Reading a Helical Groove: Mutations in a Minibinder Against an Hpt Domain

The surface covered by this binder is a patch of neighboring helices with a loop at one edge. Oily side chains run through its middle, acidic residues line one side, and basic residues sit near a glycine-rich stretch on the other. The target is an Hpt domain-containing protein from Desulfovibrionaceae; domains of this family pass phosphoryl groups along bacterial signaling chains. The binder is a 68-residue helical minibinder. Nothing described here was made or tested in a laboratory: the structures and the effects on binding are all computed predictions.

Target sequence: MRIILPKLVCGCYAMTNGEKKMVEDLFDSGSFMQSLGGDAGLASELLEAYLEDSLVRAEELGRALDEGDAPAAAKAAHSLKGMSGVVRASRLVSMALEMEVASRDARLDQVRAMRPNLDETLHETLGLMLAFLQTLKQ

Starting binder sequence: MLRRIKELRARALEQGDLKAFRKVVNAAKGAPEYRPYVKEAKKEYKEYPEENGIDDEESAEFLASEDQ

In the starting model, binder helix 1 lies along the target's acidic side. Binder R4 and R11 both form salt bridges with target E45, while binder L8 rests on target L42, E45 and L46. Binder M1 covers target L46, A49, Y50, M83 and V86, and its backbone hydrogen-bonds to D53. Helix 2 crosses target L36 and L42 through binder K23, V24 and A27, with K23 also pairing with target D39. The loop after helix 2 brings binder E33 to target K81 and binder Y34 to target G82 and V86. Each candidate below changes the best design so far, which at first is this starting design.

What happens when one oily contact and one small loop residue both become more polar, as in I5K + A31S? Predicted affinity is far lower, and the starting design stays the best so far. Binder I5, in helix 1, touches target V86; binder A31, in the loop, touches target G82. With both mutations, the binder no longer settles into a confident position on the target. A charged lysine probably suits the oily V86 poorly, but the two mutations were not separated.

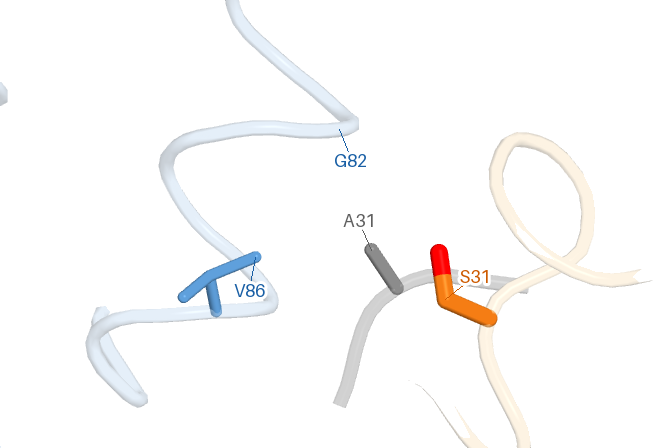
Close-up of A31S on the binder, laid onto the earlier design's pose, with the old side chain in gray, the new one in orange and target residues G82 and V86 in blue. Only one of the repeated predictions is pictured each time, with dashes for its possible hydrogen bonds; the text goes by what most predictions agree on, which may be fewer bonds.

Can leucine replace a charged residue at two places at once, K23L + E33L? The pair is predicted to be severely damaging, so it is not carried forward. Binder K23 lies over target L36, D39 and L42 and forms a salt bridge with D39. Binder E33 sits by target H78, K81 and G82, paired with K81. The candidate has no reliable placement on the target. Leucine cannot replace either charge pairing, which may contribute, though the share of each mutation is unknown.

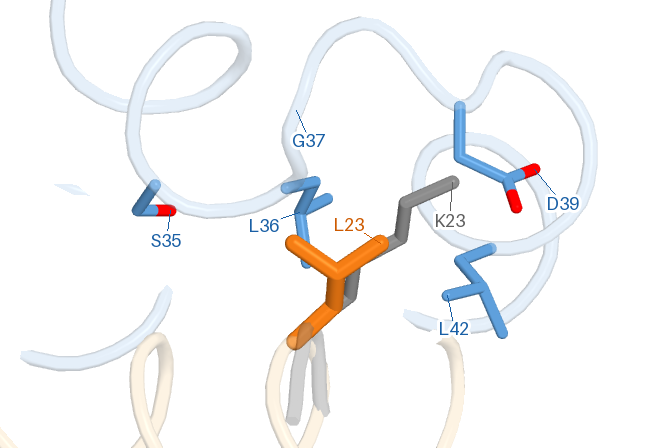
Close-up of K23L on the binder, with target residues S35, L36, G37, D39 and L42.

How does the helical face respond to L8E + R11D + A27I? It is expected to reduce affinity greatly, and the best design so far is unchanged. Binder L8 covers target L42, E45 and L46, R11 pairs with E45, and A27 meets L36 while its backbone hydrogen-bonds to R88. None of these contacts can be relied on in the new model. Two added acids near the acidic E45 would likely repel it; whether the larger isoleucine also hurts cannot be told from this candidate.

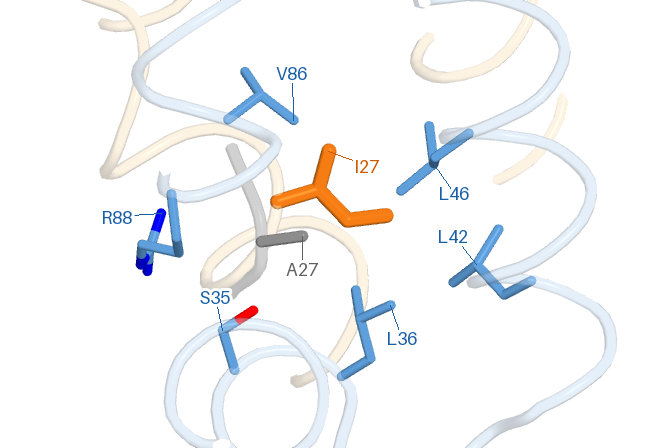
Close-up of A27I on the binder, with target residues S35, L36, L42, L46, V86 and R88.

Does the interface accept R4Q + A27M + Y34H? Predicted affinity drops by a large margin, and the candidate is set aside. Binder R4 bridges to target E45 and touches A49, A27 rests on L36, and Y34 covers G82 and V86. With all three changed, the prediction finds no dependable way to dock the binder. Glutamine is uncharged and cannot keep the salt bridge to E45, a plausible part of the loss, but the other two mutations may matter as much.

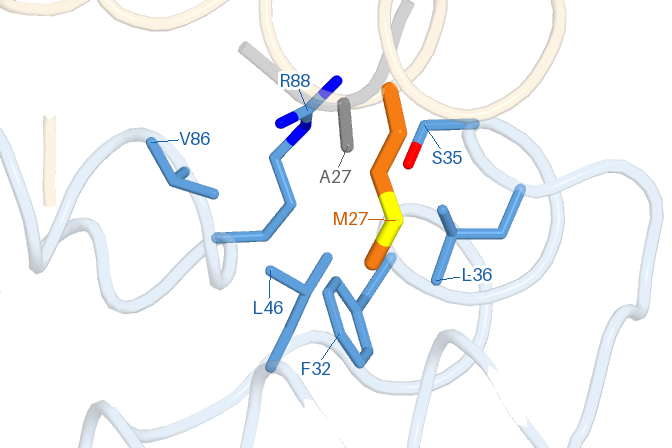
Close-up of A27M on the binder, laid onto the earlier design's pose, with target residues F32, S35, L36, L46, V86 and R88.

What if helix 1 loses an oily side chain while a loop charge is reversed, L8S + E33R? This is predicted to be strongly damaging, and the starting design remains the one to build on. Binder L8 fills space against target L42, E45 and L46; binder E33 pairs with target K81. The altered binder has no trustworthy placement. Serine is smaller and more polar than leucine, and arginine would face K81 with the same charge, so both mutations look unfavorable by inference, without proof of which dominates.

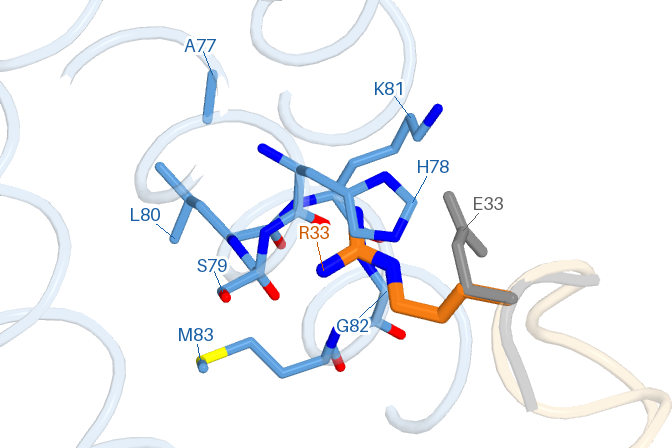
Close-up of E33R on the binder, laid onto the earlier design's pose, with target residues A77, H78, S79, L80, K81, G82 and M83.

What does R4K + K23G do, keeping a positive charge in helix 1 but removing a long side chain from helix 2? Predicted affinity is higher, and this candidate becomes the best design so far. Binder K4 keeps the salt bridge to target E45 and the contact with A49. G23 gives up the pairing with D39 and only grazes S35 and L36. Nearby, binder N26 now touches S35, and its backbone hydrogen-bonds to R88. Less bulk at position 23 may let helix 2 settle better here, although the gain belongs to the pair.

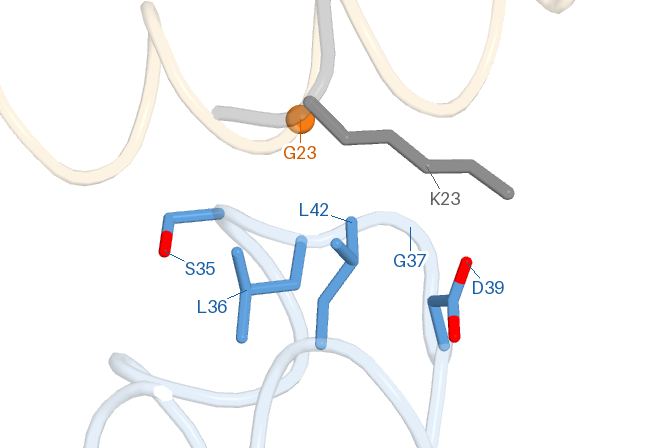
Close-up of K23G on the binder, with target residues S35, L36, G37, D39 and L42.

Starting from that new sequence, how do K4S + G30R fare? They are expected to reduce affinity sharply, so K4 and G30 stay. Binder S4 loses the salt bridge to target E45 and keeps only a faint touch on A49. Binder R30, at the end of helix 2, now lies against target R88, a like charge. Binder N26 loses both its contacts, with S35 and R88, and A27 leaves L36. A lost charge pair and a new repulsion both fit the result, and their effects cannot be divided.

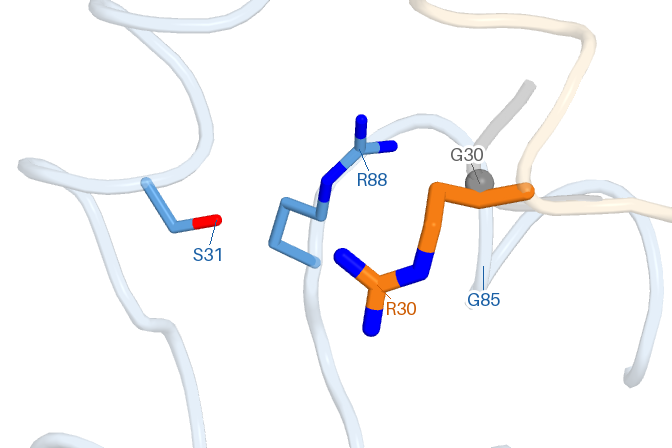
Close-up of G30R on the binder, with target residues S31, G85 and R88.

Would valine serve at two quite different sites, G23V + Y34V? The prediction is a large loss of affinity, and neither mutation is kept. Binder G23 lightly brushes target S35 and L36, while Y34 rests on V86. The model of the double mutant gives no convincing bound arrangement. Valine is bulkier than glycine and smaller than tyrosine, so one site may become crowded and the other underfilled; this remains a guess, because the two were changed together.

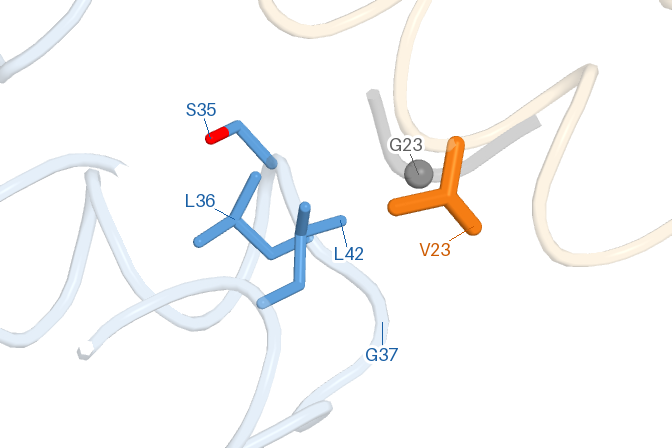
Close-up of G23V on the binder, with target residues S35, L36, G37 and L42.

Can the turn after helix 2 carry larger polar side chains, G30H + A31Q? The pair is predicted to be damaging, though less drastically than most candidates so far, and the best design stays as it was. Binder H30 finds no lasting partner on the target. Q31 moves from target G82 to G85. Elsewhere, binder M1 loses V86, and N26 loses both S35 and its backbone hydrogen bond to R88. The added bulk may disturb how this end of helix 2 sits, but the pair does not show which residue is responsible.

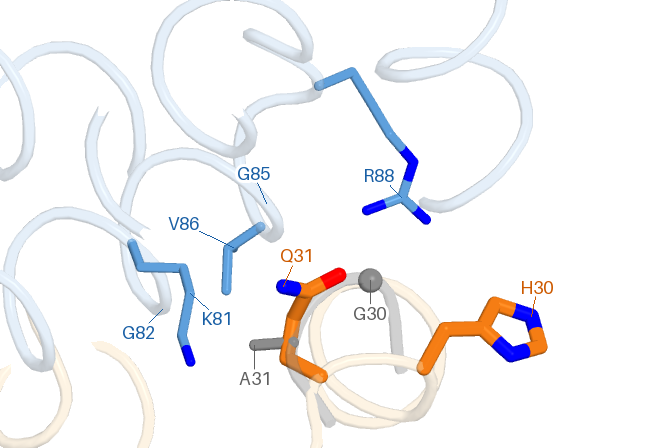
Close-up of G30H and A31Q on the binder, with target residues K81, G82, G85, V86 and R88.

What follows from enlarging two oily positions and reversing a loop charge, L8F + A20L + E33K? Predicted affinity is much lower, and the candidate is dropped. Binder L8 covers target L42, E45 and L46, A20 skims D39 and L42, and E33 pairs with K81. After the mutations, no binding arrangement can be trusted. Lysine at 33 would meet K81 with like charge, a likely penalty; phenylalanine is oily but larger than leucine, and its own effect is hidden within the trio.

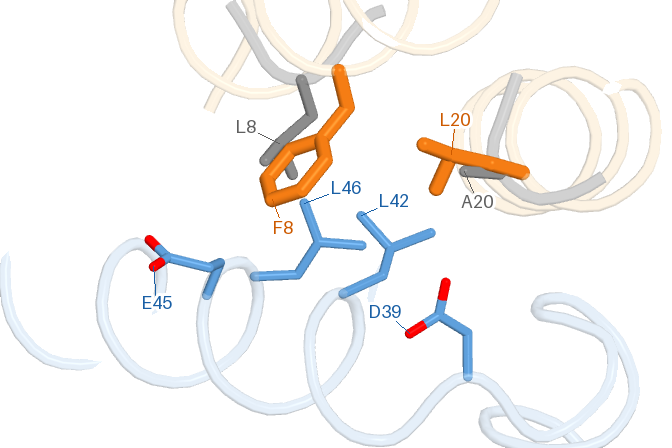
Close-up of L8F and A20L on the binder, with target residues D39, L42, E45 and L46.

Is a shorter acid enough at the loop, in E33D + S59E? The pair is predicted to be tolerated: affinity is essentially unchanged, and the existing best design is retained. Binder D33 keeps the salt bridge to target K81 and the contact with H78, though it no longer packs against K81. Position 59, in helix 4, has no steady contact with the target before or after. Keeping the negative charge probably explains why so little changes.

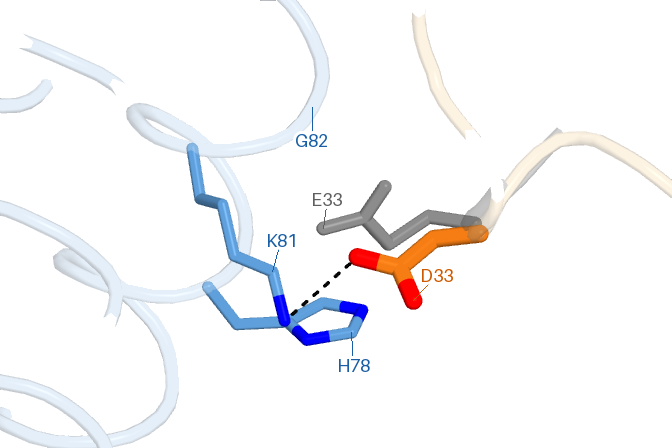
Close-up of E33D on the binder, with target residues H78, K81 and G82.

Can mutations in the binder's tail matter, as in E66P + D67N? Predicted affinity is higher, and these two are carried forward into the new best design so far. Both residues lie in the loop near the end of the chain, and neither the old nor the new side chains hold a steady contact with the target. The mutations remove two negative charges and add a stiff proline, but the contacts do not explain the improvement.

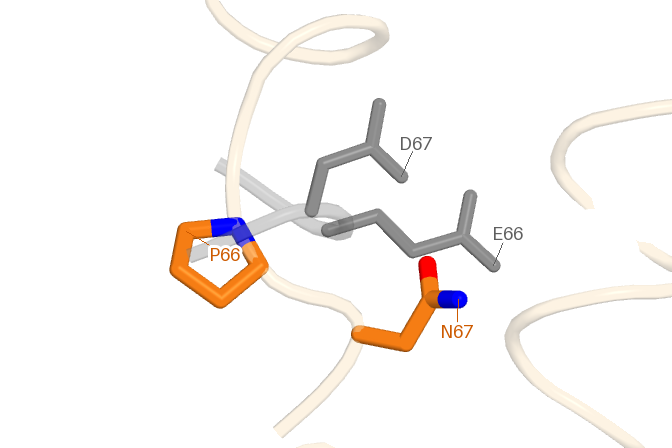
Close-up of E66P and D67N on the binder, with no target residue close enough to be drawn.

Does filling the space over target L36 help, with G23Y + V24M? This candidate is expected to reduce affinity, so the glycine and valine remain. Binder Y23 gains contacts with target L36, G37, D39 and L42, and M24 still rests on L42. In exchange, N26 loses its backbone hydrogen bond to R88 and A27 leaves L36. The close approach of binder E7 to the like-charged E45 also disappears, yet that relief is not enough. Bulk at these positions may shift helix 2, though the mutations are not separated.

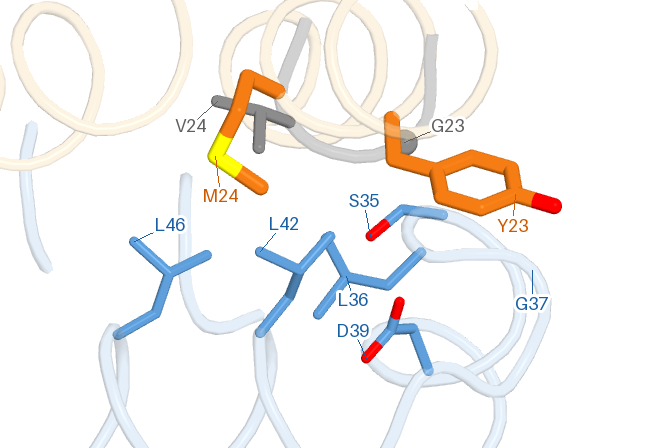
Close-up of G23Y and V24M on the binder, with target residues S35, L36, G37, D39, L42 and L46.

And a different aromatic at the same position, G23F + E44Q? Affinity is predicted to be about the same; the pair is tolerated but not adopted. Binder F23 covers target L36, G37 and L42, an oily match, while N26 gives up S35. Position 44, in helix 3, has no steady contact with the target in either form. The gain at 23 and the loss at 26 may roughly cancel.

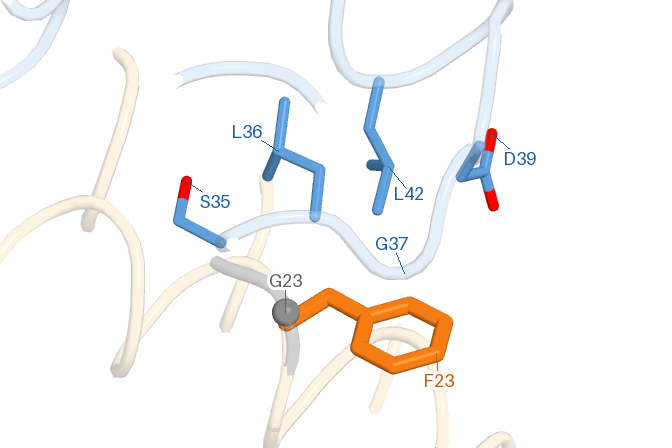
Close-up of G23F on the binder, with target residues S35, L36, G37, D39 and L42.

What if two basic residues give way to uncharged ones, R11F + K19A? The prediction is strongly damaging, and both basic residues are kept. Binder R11, in helix 1, forms a salt bridge with target E45, and K19, in helix 2, lightly touches G37. The mutant has no dependable docked position. Phenylalanine cannot pair with E45, which likely hurts, but the part played by K19A is unresolved.

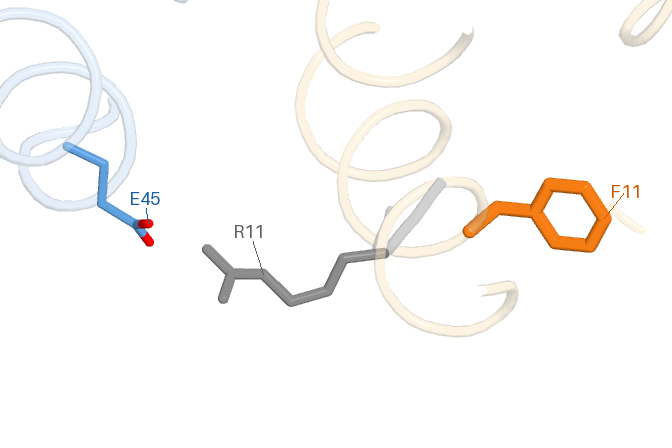
Close-up of R11F on the binder, laid onto the earlier design's pose, with target residue E45.

Are residues away from the interface free to change, as in R35K + E40F? Predicted affinity falls steeply, so the best design so far does not move. Both positions are in helix 3, and neither touches the target steadily before or after. The contacts therefore give no direct reason. An oily phenylalanine in place of a charged glutamate might upset the binder's own fold, but that is only a possibility.

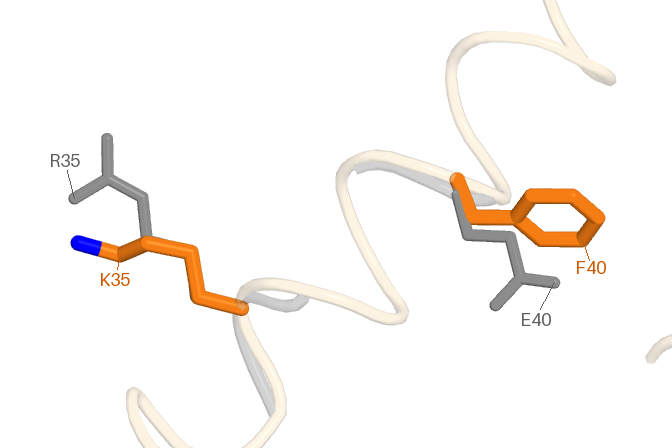
Close-up of R35K and E40F on the binder, with no target residue close enough to be drawn.

Does restoring the lysine in helix 2 help when a distant leucine also changes, G23K + L63E? The combination is expected to reduce affinity greatly and is rejected. Binder K23 regains its salt bridge to target D39 and its contacts with L36, D39 and L42, while N26 loses S35 and its backbone hydrogen bond to R88. L63, in helix 4, does not contact the target, but a charge replacing an oily residue there could disturb the binder itself. The regained salt bridge clearly does not rescue the pair.

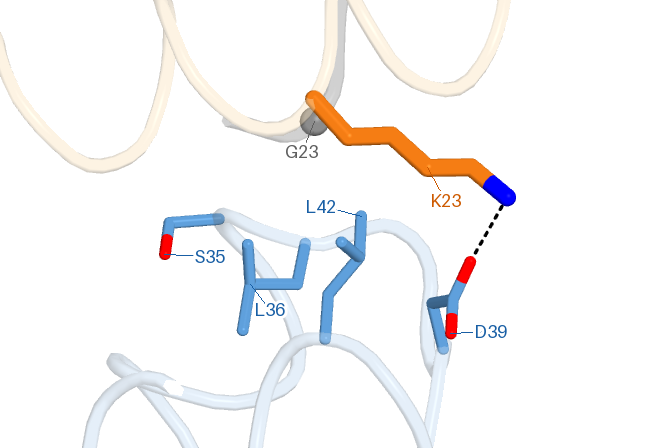
Close-up of G23K on the binder, with target residues S35, L36, D39 and L42.

How does helix 3 respond to K43R + P49L + N52H, all away from the target? The trio is predicted to be advantageous, and it becomes part of the best design so far. None of the three positions has a steady target contact before or after, so the interface does not account for the gain. Proline is often awkward within a helix, and leucine may suit helix 3 better, but no candidate tests P49L alone.

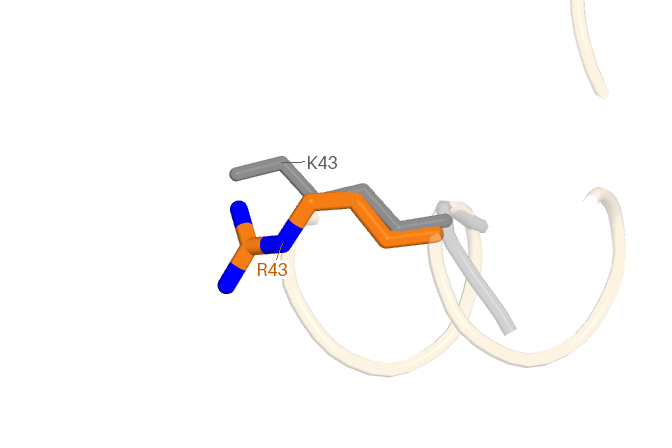
Close-up of K43R on the binder, with no target residue close enough to be drawn.

Can a large aromatic take the place of a small residue in helix 2, with N26S + A27F? Predicted affinity is lower, and the previous sequence stands. Binder F27 reaches target F32, L36, L46, V86 and V87 and keeps its backbone hydrogen bond to R88. S26 hydrogen-bonds to the backbone of S35, but the backbone bond from position 26 to R88 is gone. Binder I5 also loses V86, and E33 loses its bond to the backbone of G82. The big ring may push neighboring contacts aside, so more oily contact is not a net gain here.

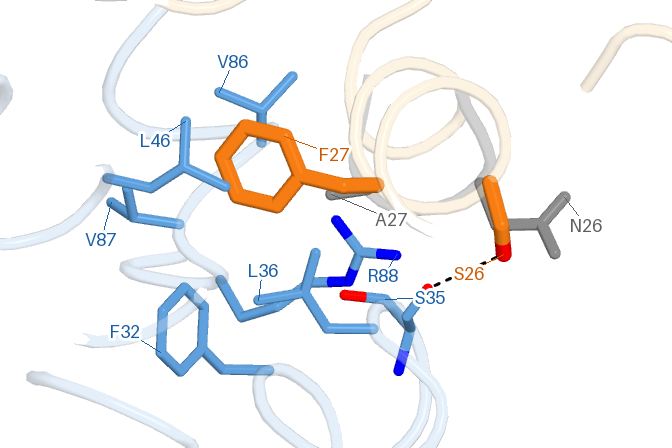
Close-up of N26S and A27F on the binder, with target residues F32, S35, L36, L46, V86, V87 and R88.

The best design overall therefore carries R4K + K23G + E66P + D67N + K43R + P49L + N52H, and its predicted affinity is far higher than that of the starting design.

Final binder sequence: MLRKIKELRARALEQGDLKAFRGVVNAAKGAPEYRPYVKEAKREYKEYLEEHGIDDEESAEFLASPNQ

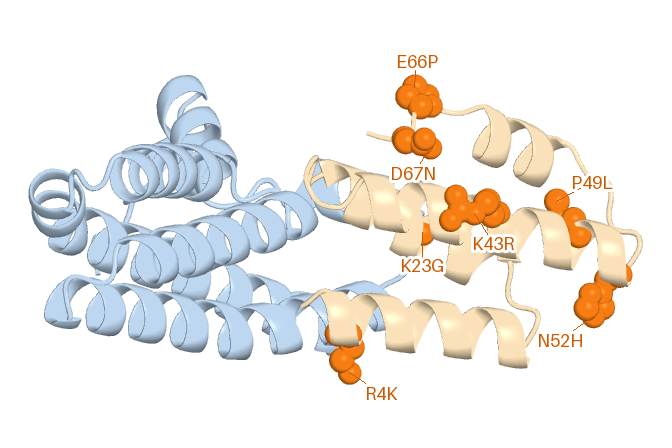
The whole final complex, with the target in pale blue, the binder in pale orange and the side chains that differ from the start as orange spheres.

What does this target want from a binder? Around target E45, the predictions favor positive charge: lysine or arginine at binder position 4, and arginine at 11. Candidates lacking either charge all do badly, though always with other mutations present. Between those positions, leucine at 8 suits the oily L42 and L46; glutamate, serine and phenylalanine there all appear in failed combinations. M1 and I5 complete this side against L46, A49, Y50, M83 and V86.

Helix 2 seems to want a close, modest fit. Glycine at 23 is in the best design and phenylalanine is tolerated, while the candidates with valine, tyrosine or a restored lysine fall behind. Alanine at 27 meets L36, and isoleucine, methionine and phenylalanine all come with losses. N26 is worth protecting for its contacts with S35 and R88. At the turn, small residues at 30 and 31 are the safer choice, and a positive charge facing R88 is best avoided.

Near K81, an acid at 33 is favored: aspartate is tolerated, while leucine, arginine and lysine appear only in strongly damaging combinations. Tyrosine at 34 suits G82 and V86 better than the histidine or valine candidates suggest for those residues. Finally, positions that never touch the target still deserve care, since mutations there accompany both clear gains and steep losses that the contacts cannot explain.